User: The target is D-dopachrome tautomerase from Clupeocephala: MVKGSSGPGLVLTVSAIGATDSAEKNKEHSAKIFNFLTSELQLHEDRIGIVFTALQPHQVGKKGTVMTFLM

The starting nanobody, numbered sequentially along its chain, is: QVQLVESGGGLVQAGGTLKLSCAASGSIDSISVMAWYRQAPGKQRELVASIFRGGATNYADSVKGRFTISKDNAENTLYLRMNSLKPEDTAVYYCKAFELSYDYYYSYWGQGTQVTVSS

Here is the predicted structure of the unmutated complex.
């Protein structure tokens, strides 16, 4: 889930199950997201921050239950 | 599938104002950024302005202070209000929507609307 903010820069929050739970994975995600934002949207890299959140299936609600029981 | 339909283009005298609209439909809940691009004859398509779901905006230097990007979430419509128009603003204006994720992105283009600014 990505949500921009105002101020001196843009801060994005990125959350996923199993995909944002290590430094190596998040380094790759960060590189791709920064490349997109700087090249496609012409944002200066000093204006961009990313916060990664690792989620477990039981922390994600869907269809009146949690992803633990839908996986 | 996201469909984007631009409208509001036309012929206007220099110094004038236009408001462009881009109606979005389809699977739009996952769209996190929308933007306006333009392409003048013989030139590369260029970013004009962008707006994030959270409201953050960005503008090309050539339009800062003259153009305003906004979005009506209830109508799923992106706007570009263009003030103090100049002949160099003459171009086809395109709406673009982006679906962003940690590991992928998709984008969708509108078909464009012509803006012609006469001196």
């Amino acid at each position: 889930m990505v949500k921009g903010s105002s101020g001196p820069g843009l801060v994005l929050t990125v959350s996923a199950i199993g995909a944002t739970d290590s430094a190596e994975k998040n380094k790759e995600h960060s590189a791709k997201i920064f490349n997109f934002l700087t090249s496609e949207l012409q944002l200066h890299e000093d204006r961009i921050g990313i916060v990664f959140t690792a989620l477990q299936p039981h922390q994600v609600g869907k269809k009146g239950t949690v992803m633990t029981f839908l996986m | 599938q996201v469909q984007l339909v631009e409208s509001g283009g036309g012929l206007v005298q220099a110094g004038g104002t236009l408001k462009l609209s881009c109606a979005a439909s389809g699977s739009i809940d996952s769209i996190s950024v929308m933007a306006w691009y333009r392409q003048a004859p013989g030139k590369q398509r260029e970013l004009v302005a962008s707006i994030f779901r959270g409201g953050a905006t960005n503008y090309a230097d050539s339009v800062k202070g003259r153009f305003t990007i906004s979005k009506d979430n209830a109508e799923n419509t992106l706007y570009l209000r263009m003030n103090s128009l100049k002949p160099e603003d003459t171009a086809v204006y395109y709406c673009k929507a982006f679906e962003l994720s940690y590991d992928y992105y998709y984008s969708y283009w509108g078909q464009g609307t012509q803006v012609t600014v006469s001196s």

Advisor: Every structure and binding outcome here is a prediction, with no experiment behind it.

User: Can I order the binder with alanine 56 to phenylalanine and tyrosine 105 to lysine without worrying about losing binding?

Advisor: Yes, binding is predicted to improve. In CDR2, Ala56 only grazes target Leu10, whereas Phe56 lies against Gly9, Leu10, Leu43 and Arg47. In CDR3, Lys105 meets target Phe36 as the tyrosine does. Binder Tyr37 loses its hydrogen bond to the backbone of target Glu40. Covering nonpolar surface with the new ring may explain the gain, though neither mutation is tested alone. This variant becomes the reference.

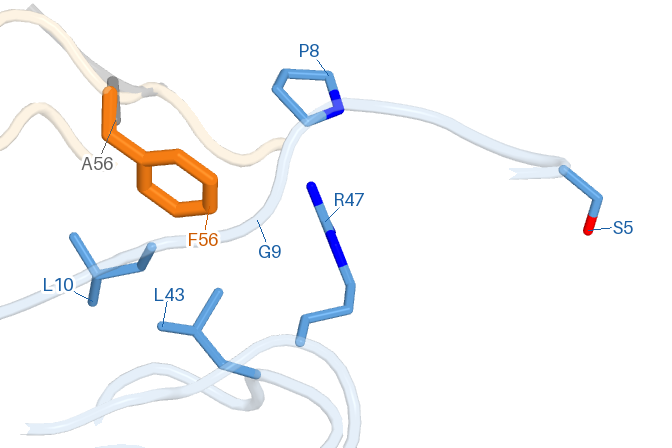
Alanine 56 (gray) to phenylalanine (orange), with target residues in blue, including Gly9, Leu10, Leu43 and Arg47. The close-ups each come from a single predicted structure, whose polar contacts are dashed; the discussion ignores those that don't recur across predictions.

User: Any binding benefit from glycine 54 to asparagine with phenylalanine 56 to valine?

Advisor: None, the pair is a large predicted liability. No reliable bound arrangement emerges, so the new contacts are unknown. Binder Gly54 has no consistent partner in the reference, while a short, branched valine probably cannot span the surface Phe56 covers.

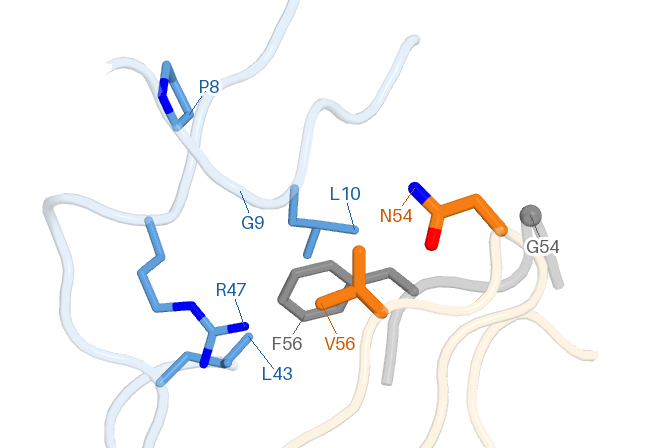
Phenylalanine 56 to valine and glycine 54 to asparagine, with target Leu10, Leu43 and Arg47.

User: Does isoleucine 28 to threonine with phenylalanine 56 to glycine give better affinity than the reference has?

Advisor: No, much poorer predicted affinity. Binder position 28, in CDR1, has no lasting contact either way, and Gly56 gives up all the ring's packing, the likelier cause. Binder Tyr37 also switches its hydrogen bond from the side chain of target Glu40 to its backbone.

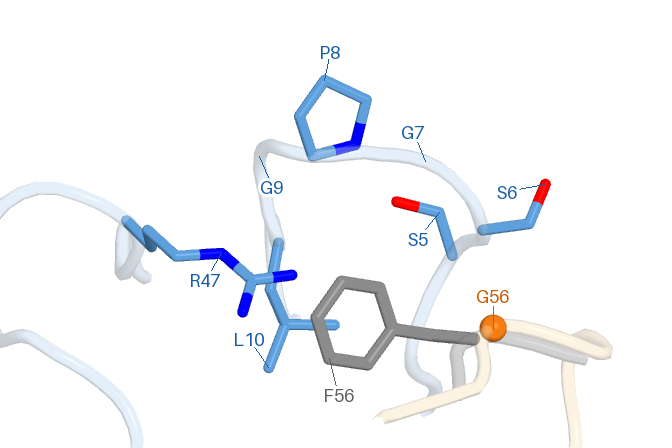
Phenylalanine 56 to glycine, with target Gly9, Leu10 and Arg47.

User: What would you expect phenylalanine 56 to tyrosine and leucine 100 to asparagine to do to binding strength, if anything?

Advisor: I expect them to weaken it greatly, and the binder cannot be placed with confidence. In the reference, binder Phe56 covers target Leu10 and Leu43, and binder Leu100 rests on target Phe36. Both mutations bring polar groups to greasy contacts, which may be costly.

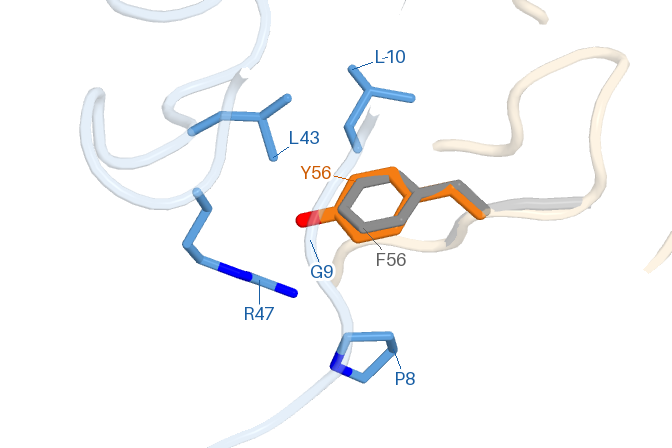
Phenylalanine 56 to tyrosine, overlaid on the reference pose near target Leu10, Leu43 and Arg47.

User: Does the variant with leucine 100 to alanine and tyrosine 102 to tryptophan represent an improvement?

Advisor: No, a large predicted regression. Binder Ala100 no longer reaches target Phe36. Binder Trp102 keeps the tyrosine's packing against target Ala16, Ala19 and His29 and adds Val14 and Thr20, but loses the backbone hydrogen bond to His29. Binder Phe52 leaves target Leu12, while binder Tyr37 regains the target Glu40 backbone. The added contacts apparently cannot offset the losses.

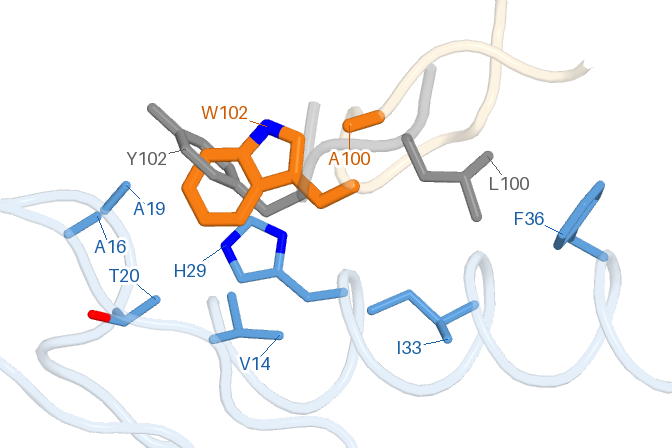
Tyrosine 102 to tryptophan and leucine 100 to alanine, with target Ala16, His29 and Phe36.

User: Can I order phenylalanine 52 to tyrosine with phenylalanine 56 to valine and count on keeping binding?

Advisor: No, predicted binding drops sharply, with no trustworthy model of the complex. Binder Phe52 sits among target leucines 10, 12, 37, 41 and 43, where a hydroxyl might be buried without a partner. Losing the ring at binder position 56 could also be responsible.

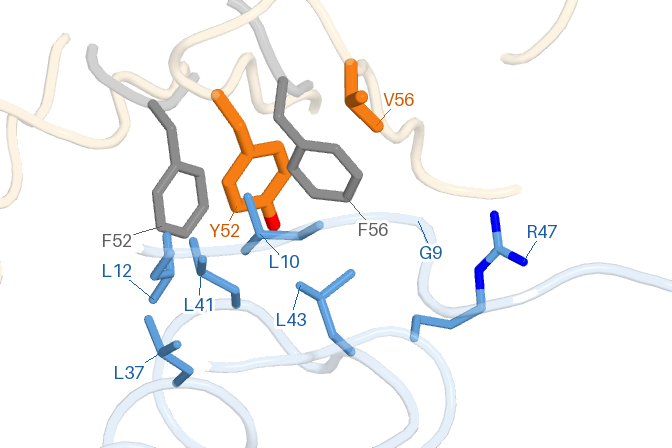
Phenylalanine 52 to tyrosine and phenylalanine 56 to valine, with target Leu10, Leu12, Leu37, Leu41 and Leu43.

User: Any benefit from phenylalanine 56 to glutamine plus phenylalanine 98 to glycine?

Advisor: None, they are a severe liability in the prediction, which finds no dependable placement. Binder Phe98, in CDR3, lies along a target helix at Phe36, Glu40 and Leu41. Glycine removes that side chain and glutamine makes position 56 polar, plausibly weakening two hydrophobic patches at once.

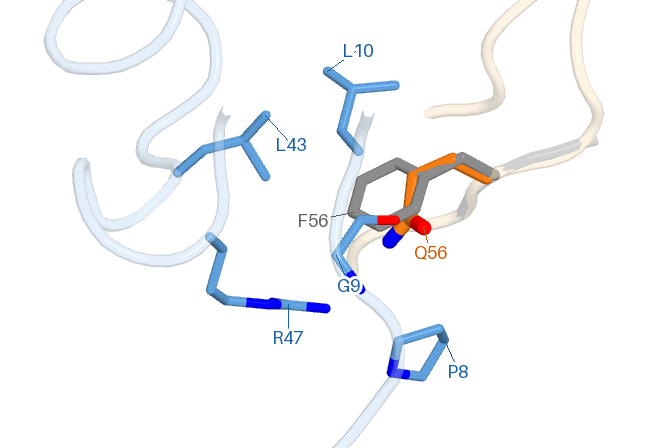
Phenylalanine 56 to glutamine, overlaid on the reference pose near target Leu10, Leu43 and Arg47.

User: Does serine 32 to asparagine with valine 33 to isoleucine give better affinity than the reference?

Advisor: Yes, better predicted affinity. In CDR1, Ser32 has no regular partner, but the longer Asn32 hydrogen bonds to the backbone of target Val2. Binder Ile33 touches target Leu41 as valine does, perhaps more snugly with its extra carbon. Either could help, and both carry forward into the new reference.

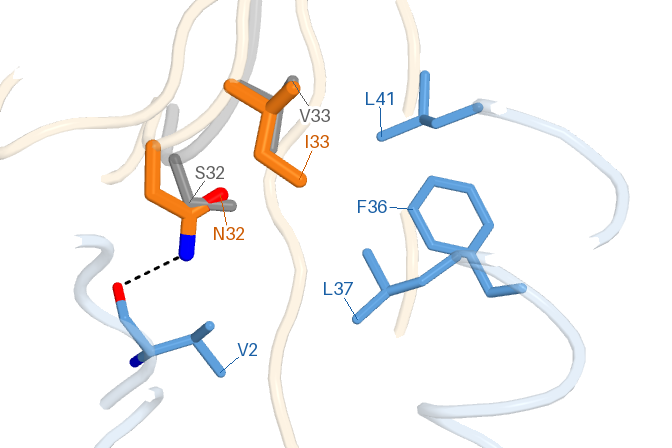
Valine 33 to isoleucine and serine 32 to asparagine, with target Val2 and Leu41.

User: What would you expect from phenylalanine 56 to alanine and lysine 105 to tyrosine?

Advisor: I expect weaker binding from restoring these starting residues. In the current reference, binder Phe56 also engages target Ser5, through packing and a backbone hydrogen bond. Ala56 merely brushes target Leu10. Binder position 105 meets target Phe36 either way, so the contacts suggest the missing ring matters more.

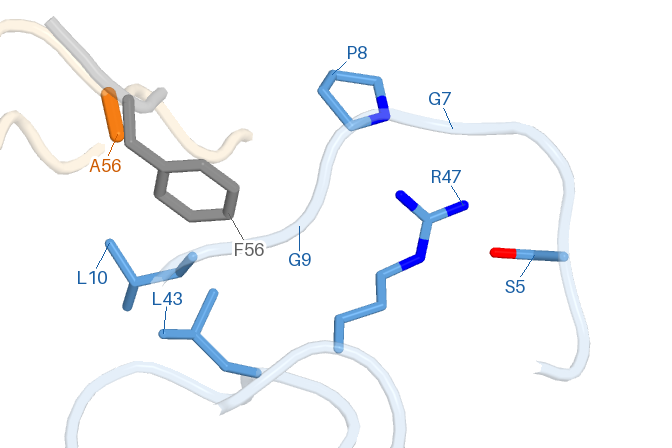
Phenylalanine 56 to alanine, with target Ser5, Leu10, Leu43 and Arg47.

User: Is phenylalanine 98 to lysine with tyrosine 102 to valine an improvement?

Advisor: No, a major computed regression, leaving the binder's position uncertain. Lysine would put a charge where binder Phe98 covers target Phe36 and Leu41, albeit near Glu40. Valine is probably too short to replace binder Tyr102 across target Val14, Ala16, Ala19 and His29.

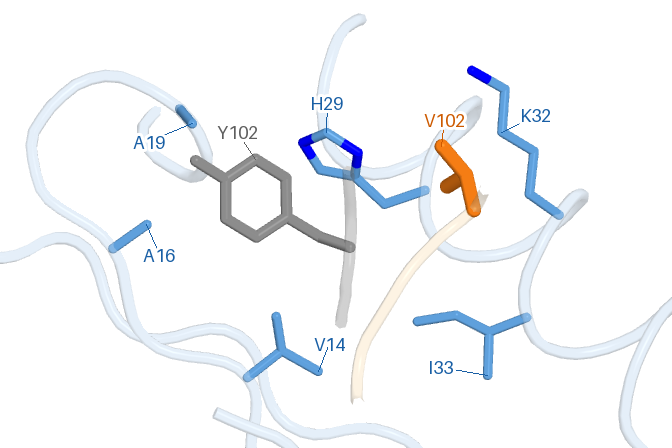
Tyrosine 102 to valine, overlaid on the reference pose near target Val14, Ala16, Ala19 and His29.

User: Can I order glycine 55 to isoleucine and lysine 96 to tyrosine without risking binding?

Advisor: No, binding is predicted to fall steeply, and no convincing complex emerges. Binder Lys96 forms a salt bridge with target Glu40, which neutral tyrosine cannot reproduce. Binder Gly55 skims target Ser5 and Ser6, where isoleucine might crowd the loop.

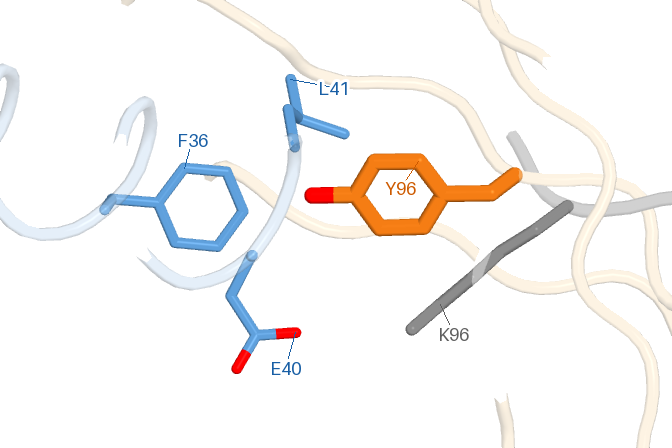
Lysine 96 to tyrosine, with target Phe36, Glu40 and Leu41.

User: Any binding benefit from serine 50 to glutamate with serine 101 to alanine?

Advisor: None, they are a heavy predicted liability, with no reliable pose to inspect. Binder Ser50 only grazes target Leu41, and binder Ser101 target Val2, so lost contacts explain little. A larger, charged glutamate may fit badly beside the leucine.

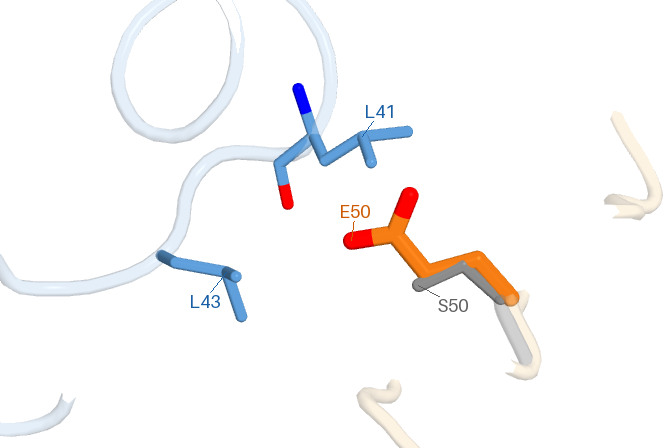
Serine 50 to glutamate, overlaid on the reference pose near target Leu41 and Leu43.

User: Does arginine 53 to tyrosine with glycine 54 to tyrosine give better affinity than the reference?

Advisor: No, poorer modelled affinity. Binder Arg53 and Gly54 pair backbone to backbone with target Gly4 and Ser6, respectively. Both hydrogen bonds disappear: Tyr53 just reaches target Thr13, and Tyr54 bonds to the backbone of target Val11. Binder Phe56 also loses target Arg47. Two bulky rings may disturb how these loops align.

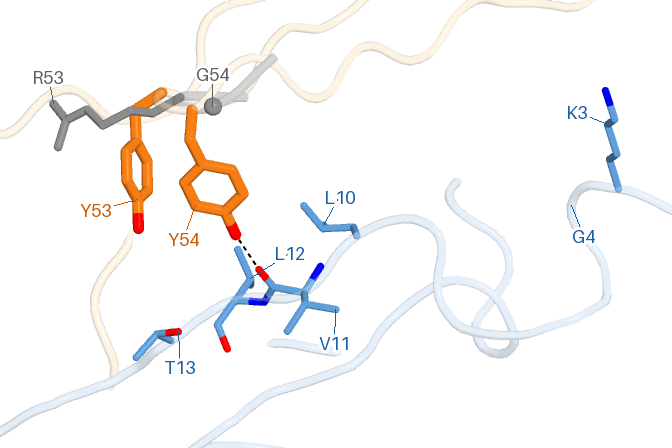
Glycine 54 to tyrosine and arginine 53 to tyrosine, with target Gly4, Val11 and Thr13.

User: What would leucine 100 to asparagine and lysine 105 to asparagine do to binding strength?

Advisor: They are predicted to weaken it substantially. Binder Leu100 and Lys105 both lean on target Phe36, and neither asparagine holds a contact. Short polar amides probably serve that ring less well than longer hydrocarbon stretches. Binder Ile33 picks up target Phe36 and binder Tyr37 the target Glu40 backbone, while binder Phe52 loses target Leu12.

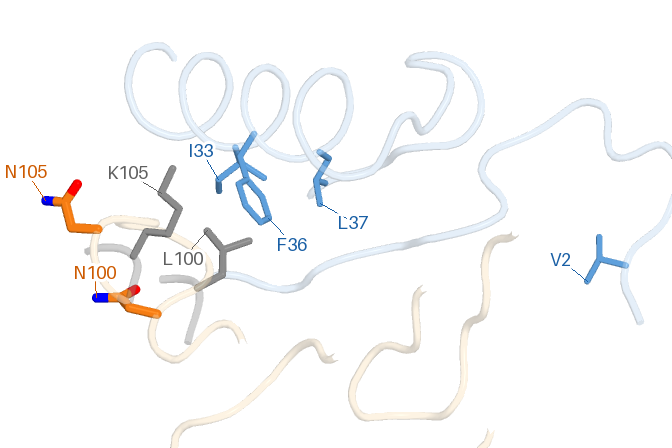
Leucine 100 to asparagine and lysine 105 to asparagine, with target Ile33, Phe36 and Leu37.

User: Does phenylalanine 56 to alanine with lysine 105 to asparagine represent an improvement?

Advisor: No, a predicted regression. Of the ring's partners, binder Ala56 keeps only target Leu10, and binder Phe52 loses target Leu12. Binder Thr57 gains a backbone hydrogen bond to target Arg47 and binder Leu100 reaches target Leu37, apparently without compensating. Here binder Asn105 does touch target Phe36, hinting that the previous variant's larger drop owes much to losing Leu100.

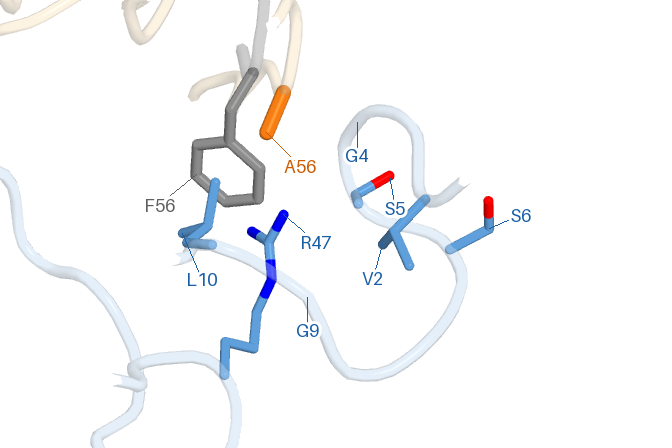
Phenylalanine 56 to alanine, with target Ser5, Gly9, Leu10 and Arg47.

User: Can I order phenylalanine 98 to arginine with serine 101 to aspartate without losing binding?

Advisor: No, expect a large drop, with the bound geometry unresolved. Like lysine earlier, arginine replaces binder Phe98 with a charge beside target Phe36 and Leu41, and nearby Glu40 seemingly offers no rescue. Binder Ser101 hardly touches target Val2, but aspartate could still contribute.

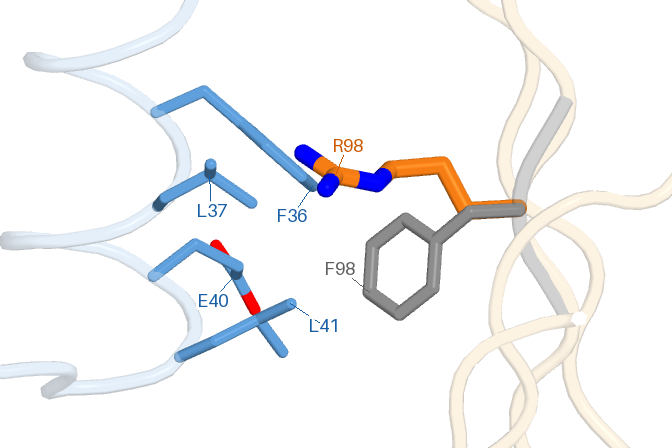
Phenylalanine 98 to arginine, overlaid on the reference pose near target Phe36, Glu40 and Leu41.

User: Which design comes out best, and what does this target want?

Advisor: The best carries alanine 56 to phenylalanine, tyrosine 105 to lysine, serine 32 to asparagine and valine 33 to isoleucine. Its predicted binding is far better than the starting nanobody's, with moderate confidence in the interface. Its sequence is: QVQLVESGGGLVQAGGTLKLSCAASGSIDSINIMAWYRQAPGKQRELVASIFRGGFTNYADSVKGRFTISKDNAENTLYLRMNSLKPEDTAVYYCKAFELSYDYKYSYWGQGTQVTVSS

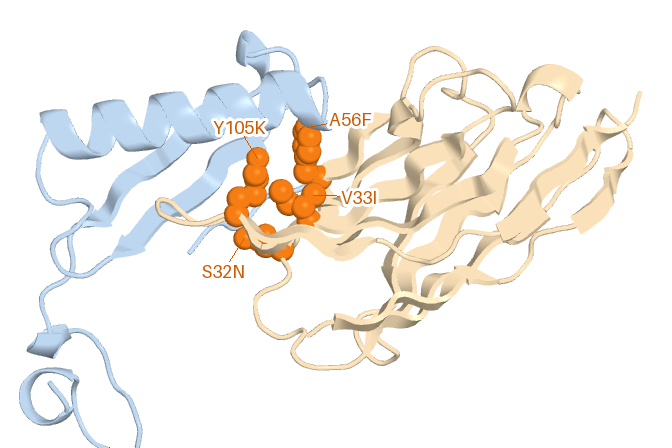
The final complex, with the target pale blue, the binder pale orange and the mutated side chains as orange spheres.

The predictions favor hydrophobic coverage of two neighboring target patches. Binder Phe52 and Phe56 cover the leucine cluster, with binder Ile33 and Leu47 against target Leu41. Binder Phe98, Leu100 and Lys105 gather around target Phe36, while the aromatic binder Tyr102 reaches target Ala16 and His29.

They also favor keeping the polar links: binder Lys96 and Tyr37 to target Glu40, binder Asn58 to target Leu41 and Arg47, and binder Asn32 and the CDR2 backbone to the target's N-terminal loop.

Because every variant pairs two mutations, preferences at single positions remain inferences. Within that limit, the predictions favor designs that avoid shrinking or adding polarity to the binder's hydrophobic anchors, removing its charge at 96, adding one at 50, or putting bulky replacements at 53 to 55.